Scientist: How does a small protein cover a surface where greasy side chains lie right beside charged ones? That is the problem at this site on a Leptospira histidine kinase, and the starting design is a 70-residue minibinder.

Target, possibly one domain of the kinase: MSVKDILKDKASSVLSIEEDRNVLEATQMMVGAKVGSLIVTFQGKLVGIFTERDLMRVVAKDHANLDKIKLKDVMTTQLTVAGPEEDVDDILNNMITKRFRHMPVLDGDKIIGLISIGDAVKTKLTRTQAEMSILREYMYGPH

Starting binder: QMSAIELILKFLERSLEDIDEIGRIAFRGSRSRRFDPSGSKHGSTYDDVDDDDLIYLRLVLRRLRKIRRQ

Colleague: It has to bury hydrophobic surface without leaving charges cut off from both water and a partner. This binder lays two helices against the site. The structures are computed, and every effect on binding is judged by a model rather than measured.

Scientist: The first round is Y56->E, in the binder's second helix, where the tyrosine rests on target M56 and A60. What happens?

Colleague: Predicted affinity rises, and this becomes the working design. The glutamate still touches target M56, while binder V60 picks up target A60. An acid may suit this arginine-rich neighborhood, though it forms no salt bridge.

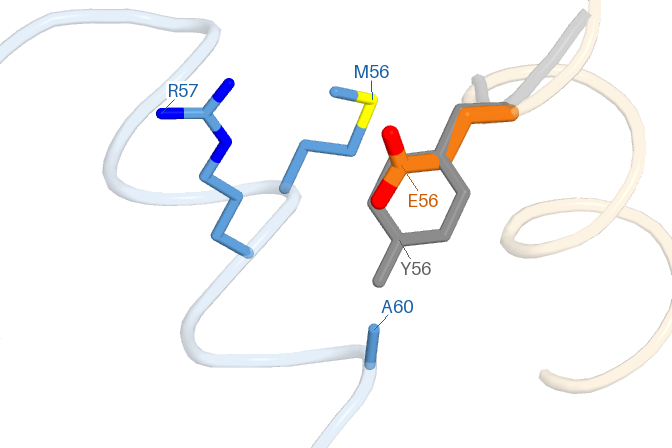
Y56->E beside target M56, R57 and A60, with the old side chain gray, the new one orange and target residues blue. In every panel, a dashed line is a polar contact in that particular model; the discussion ignores those that don't recur across predictions.

Scientist: Binder L7, in the first helix, lies against target T27, Q28 and V31. What does L7->H do?

Colleague: Computed binding goes down sharply, so leucine stays. The variant cannot be placed reliably on the target. A polar ring is probably a poor replacement for leucine's nonpolar surface.

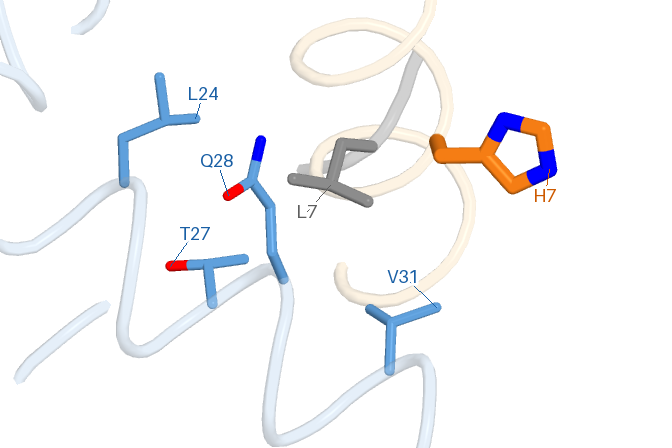
L7->H with target L24, T27, Q28 and V31.

Scientist: How about R14->L together with E56->I? The arginine grazes target V31 and K34, and the glutamate touches target M56.

Colleague: The modelled interaction gets much weaker, with no dependable bound arrangement, and neither is kept. Both trade a charge for a hydrophobic group, but their effects can't be separated.

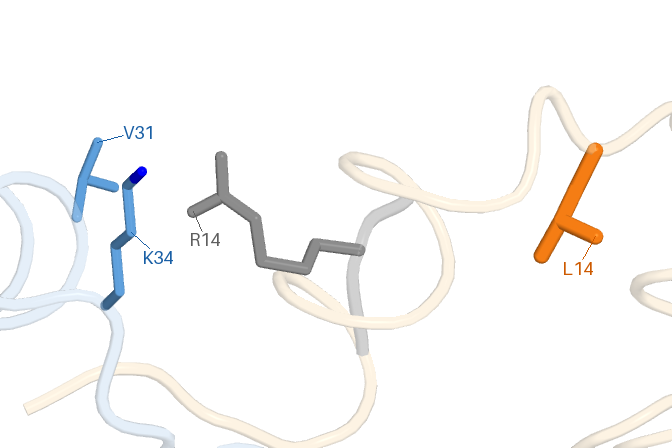
R14->L with target V31 and K34.

Scientist: Binder F11 sits among target M30, V31, G36, E52 and L55. What comes of F11->K?

Colleague: Predicted affinity falls steeply, and phenylalanine is retained. The model finds no convincing placement. Lysine could in principle pair with target E52, but this mostly nonpolar pocket likely needs the ring's hydrophobic bulk.

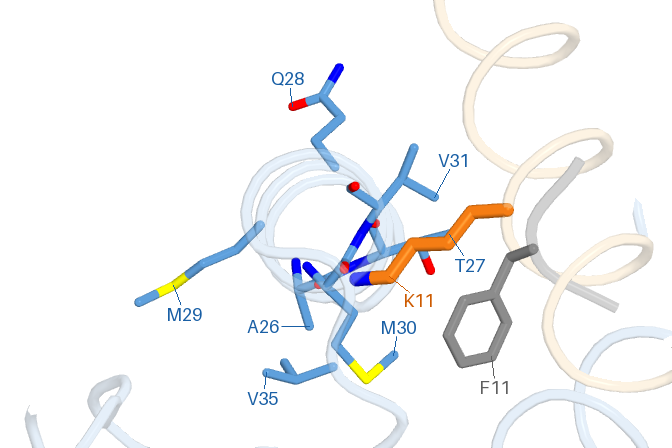
F11->K with target residues including T27, M30, V31 and V35.

Scientist: And R14->Y alone, at that light contact with target V31 and K34?

Colleague: That is expected to reduce affinity greatly, so arginine remains. The binder's placement is again uncertain. Both variants lacking this arginine fare badly, so its charge may matter, but its faint contacts don't explain the loss.

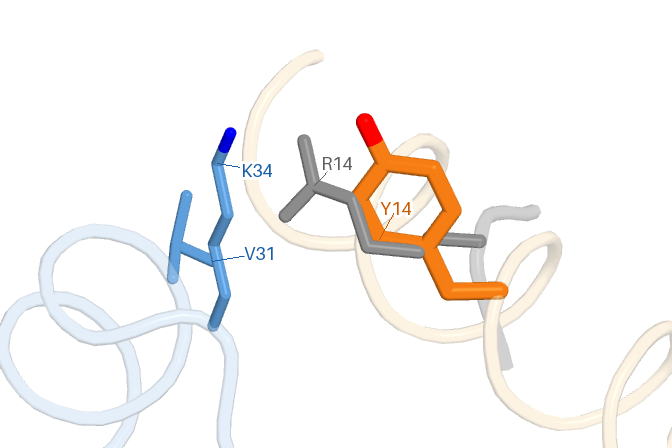
R14->Y with target V31 and K34.

Scientist: I8->V shortens a first-helix side chain that touches target V59 and L66. How does it fare?

Colleague: Computed binding goes up, and the substitution joins the working design. Valine keeps target V59 and gives up L66, while binder L12 reaches target L55 and binder V60 reaches target M56. The smaller residue may let the helices settle more comfortably.

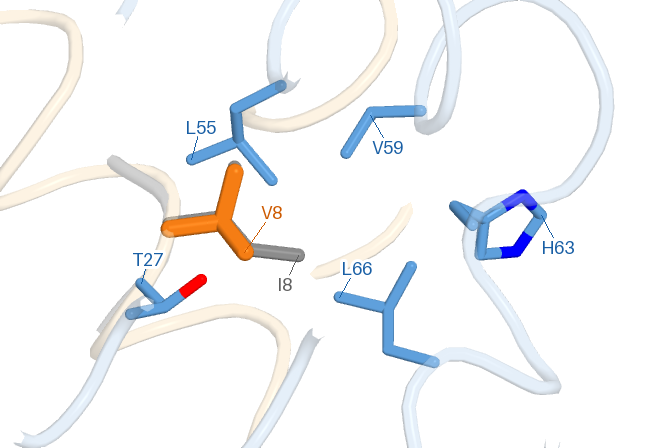
I8->V with target T27, L55, V59, H63 and L66.

Scientist: This round pairs S15->H with D50->V. The serine contacts target E52, and the aspartate forms a salt bridge with target R101.

Colleague: The modelled interaction gets stronger, and both are carried forward. Histidine hydrogen-bonds to target E52 and R101. Binder V50 only brushes that arginine, but binder V49 now lies against it and target I96. The new bonds and packing plausibly outweigh the lost salt bridge, although neither substitution can be credited alone.

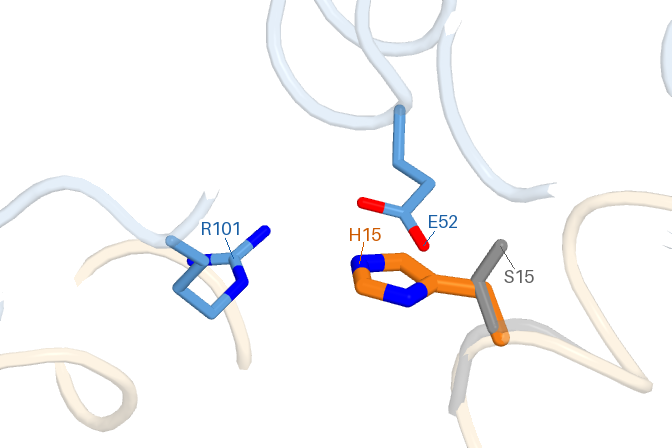
S15->H with target E52 and R101.

Scientist: What about L7->V with G23->E? The leucine covers target T27, Q28 and V31, while the glycine has no lasting contact.

Colleague: Predicted affinity falls, and the pair is dropped. Valine gains target L24 but loses V31, binder E23 finds no steady partner, and binder H15 loses its hydrogen bond to target R101. Leucine's reach may matter, though the added acid could also contribute.

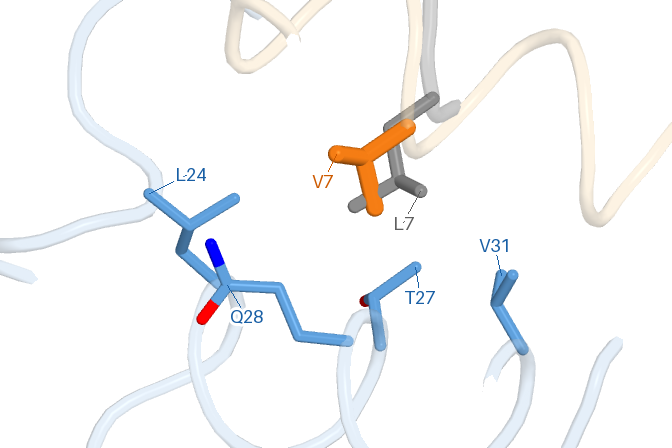
L7->V with target L24, T27, Q28 and V31.

Scientist: Next come S32->M and D53->E. The serine is in a loop with no steady hold on the target. The aspartate touches target R53 and M56 and forms salt bridges with R53 and R101.

Colleague: Together they send computed binding down, so neither is adopted. Methionine reaches target I96, and glutamate preserves the salt bridges, but binder V49 leaves target R101. This round alone can't assign the loss.

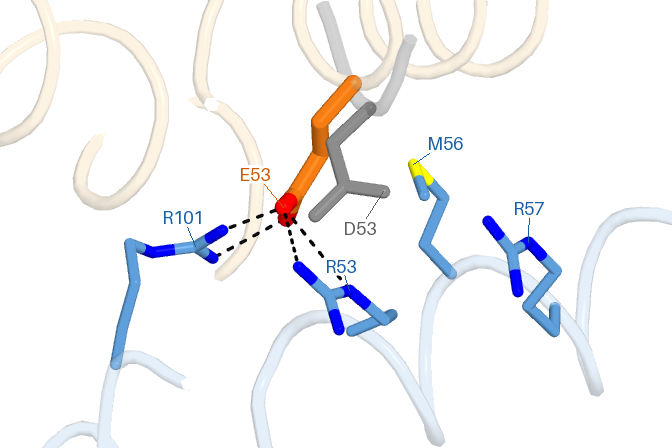
D53->E with target R53, M56, R57 and R101.

Scientist: Then what does D53->E do by itself, starting from those same contacts?

Colleague: The modelled interaction gets weaker, and aspartate stays. Glutamate keeps the same partners, and binder L12 and V60 even gain target M56, so the contacts don't explain it. Perhaps the longer, more flexible side chain costs more to hold between the arginines.

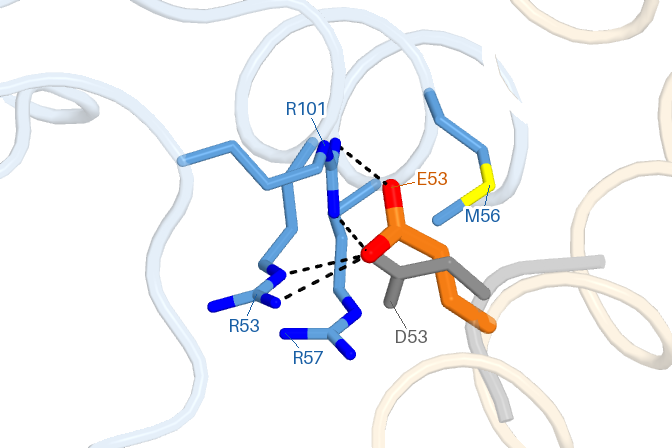
D53->E on its own, with target R53, M56, R57 and R101.

Scientist: Binder G29, in the loop, makes no consistent target contact. What follows from G29->L?

Colleague: Predicted affinity is about level, and the working design keeps glycine. Leucine does meet target V121, K124 and L125, but restricting a flexible loop may offset that packing.

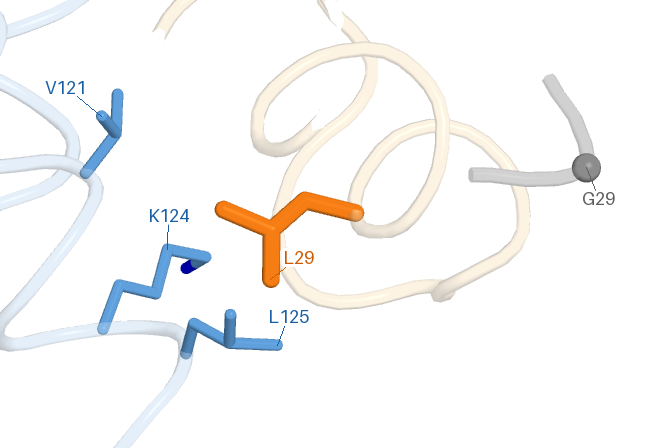
G29->L with target V121, K124 and L125.

Scientist: In the second helix, binder V49 nestles against target I96, R99 and R101. What about V49->E?

Colleague: Computed binding goes down a long way, so valine stays. Despite the nearby arginines, glutamate makes no stable contact, and binder D53 loses its packing against target R53 and M56. The spot seems to call for nonpolar contact with the isoleucine and the arginines' carbon stems.

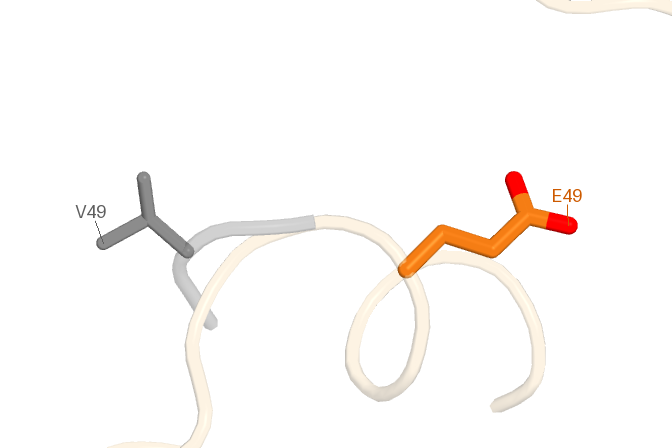
Close-up of the binder substitution V49->E.

Scientist: V60->L enlarges a residue that sits on target V59 and A60. What is the result?

Colleague: The modelled interaction is essentially unchanged, and it isn't taken up. Leucine adds target M56, while binder D53 stops packing against target R53 and M56. The gain and losses may cancel.

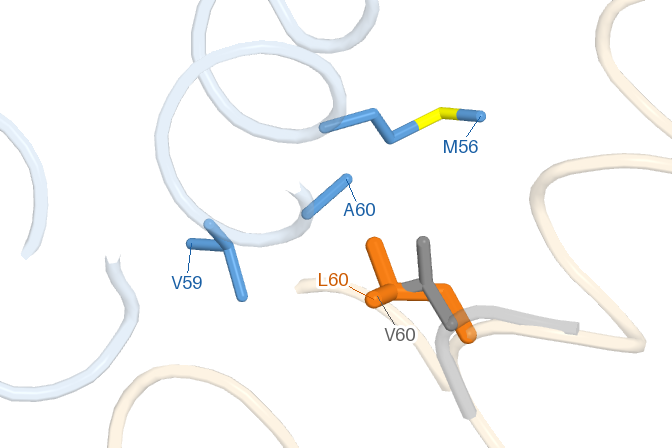
V60->L with target M56, V59 and A60.

Scientist: And S32->M alone, at the loop serine with no regular partner?

Colleague: Computed binding hardly moves, so serine remains. This time methionine has no steady contact either, which suggests that its earlier touch on target I96 is not a dependable one.

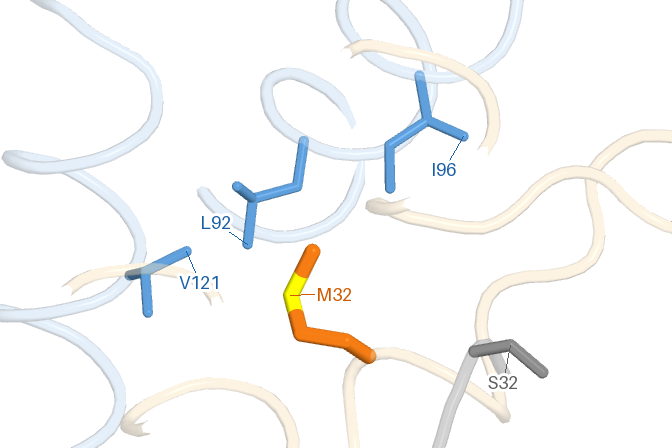
S32->M with target L92, I96 and V121.

Scientist: Binder R28 is another loop residue without a lasting contact. How does R28->F do?

Colleague: It is expected to leave affinity about the same, and is set aside. The ring only skims target L125, probably burying too little to matter.

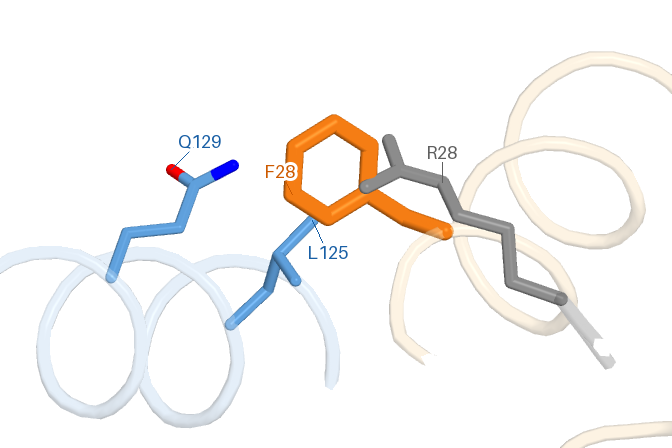
R28->F with target L125 and Q129.

Scientist: Now I22->L comes with D53->E. The isoleucine lies on target G118 and V121, and the aspartate engages target R53, M56 and R101.

Colleague: Predicted affinity falls sharply, and both are discarded. Each new residue keeps its predecessor's partners, but binder R14 loses target K34 and binder L64 loses target H63. The drop exceeds that of D53->E alone, so leucine's different branching probably adds a cost, at least in this pairing.

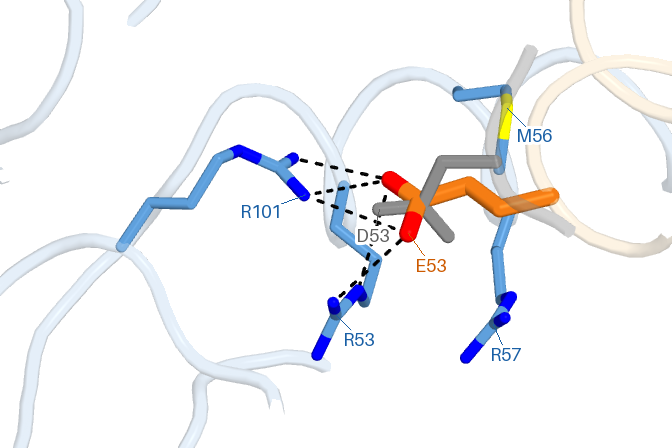
D53->E with target R53, M56, R57 and R101.

Scientist: Binder D52 makes only glancing contact with target R99. What does D52->Y bring?

Colleague: The modelled interaction gets weaker, so aspartate is kept. Tyrosine lies against target R99 and hydrogen-bonds to the backbone of target M95, and new salt bridges form nearby. However, binder H15 loses its bond to target R101, binder V49 leaves that arginine, and binder Y46 leaves target I117. The displaced contacts may be worth more than the new ones.

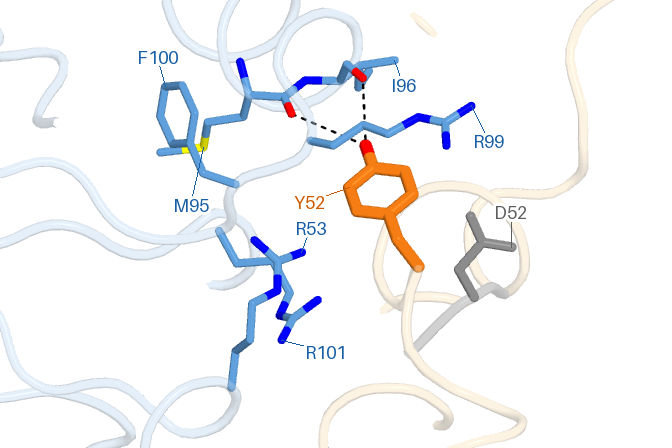
D52->Y with target residues including M95, I96, R99 and R101.

Scientist: What about V49->D, a shorter acid in place of the valine on target I96, R99 and R101?

Colleague: Computed binding goes down steeply, and valine again stays. Aspartate does form a salt bridge with target R99, but it misses I96 and R101, and binder Y46 and D53 lose packing. With both acids faring badly, charge pairing seems no substitute for hydrophobic fit here.

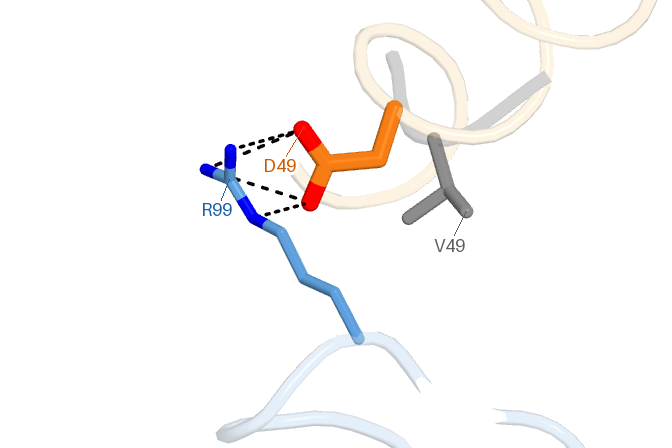
V49->D with target R99.

Scientist: Binder F35 reaches from the loop to target L92 and I96. How does F35->M turn out?

Colleague: Predicted affinity holds roughly steady, and the working design keeps phenylalanine. Methionine has no persistent contact, so this piece of loop packing apparently contributes little.

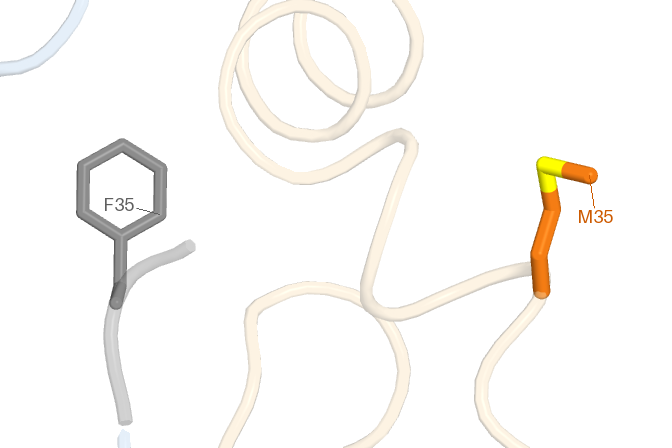
Close-up of the binder substitution F35->M.

Scientist: Which design comes out best overall?

Colleague: The one carrying Y56->E, I8->V, S15->H and D50->V. Its predicted affinity is far above that of the start, and its interface is modelled with confidence.

Final binder: QMSAIELVLKFLERHLEDIDEIGRIAFRGSRSRRFDPSGSKHGSTYDDVVDDDLIELRLVLRRLRKIRRQ

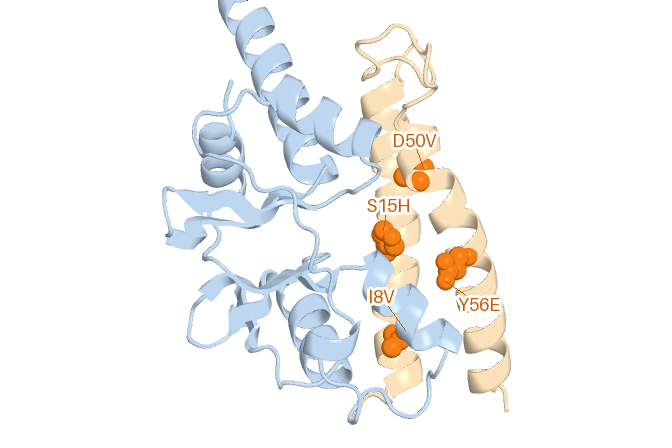
The whole final complex, with the target pale blue, the binder pale orange and the side chains that differ from the start as orange spheres.

Scientist: So what does this target want from a binder?

Colleague: The predictions favor hydrophobic anchors around a closely fitted polar center. On the binder's first helix, that means L7 against target T27, Q28 and V31, aromatic F11 in the pocket by target M30 and L55, and a small valine at position 8. Binder R14 is best retained, and probably I22 too. On the second helix, they favor nonpolar V49 against target I96, R99 and R101, and glutamate over tyrosine at position 56.

In the polar center, they favor the binder's short D53 bridging target R53 and R101, along with binder H15, introduced together with V50, hydrogen-bonding to target E52 and R101. They argue against polar or charged replacements at binder positions 7, 11 and 49, a longer acid at 53, and tyrosine at 52. Extra hydrophobic contact from the loop or from position 60 brings no clear computed gain.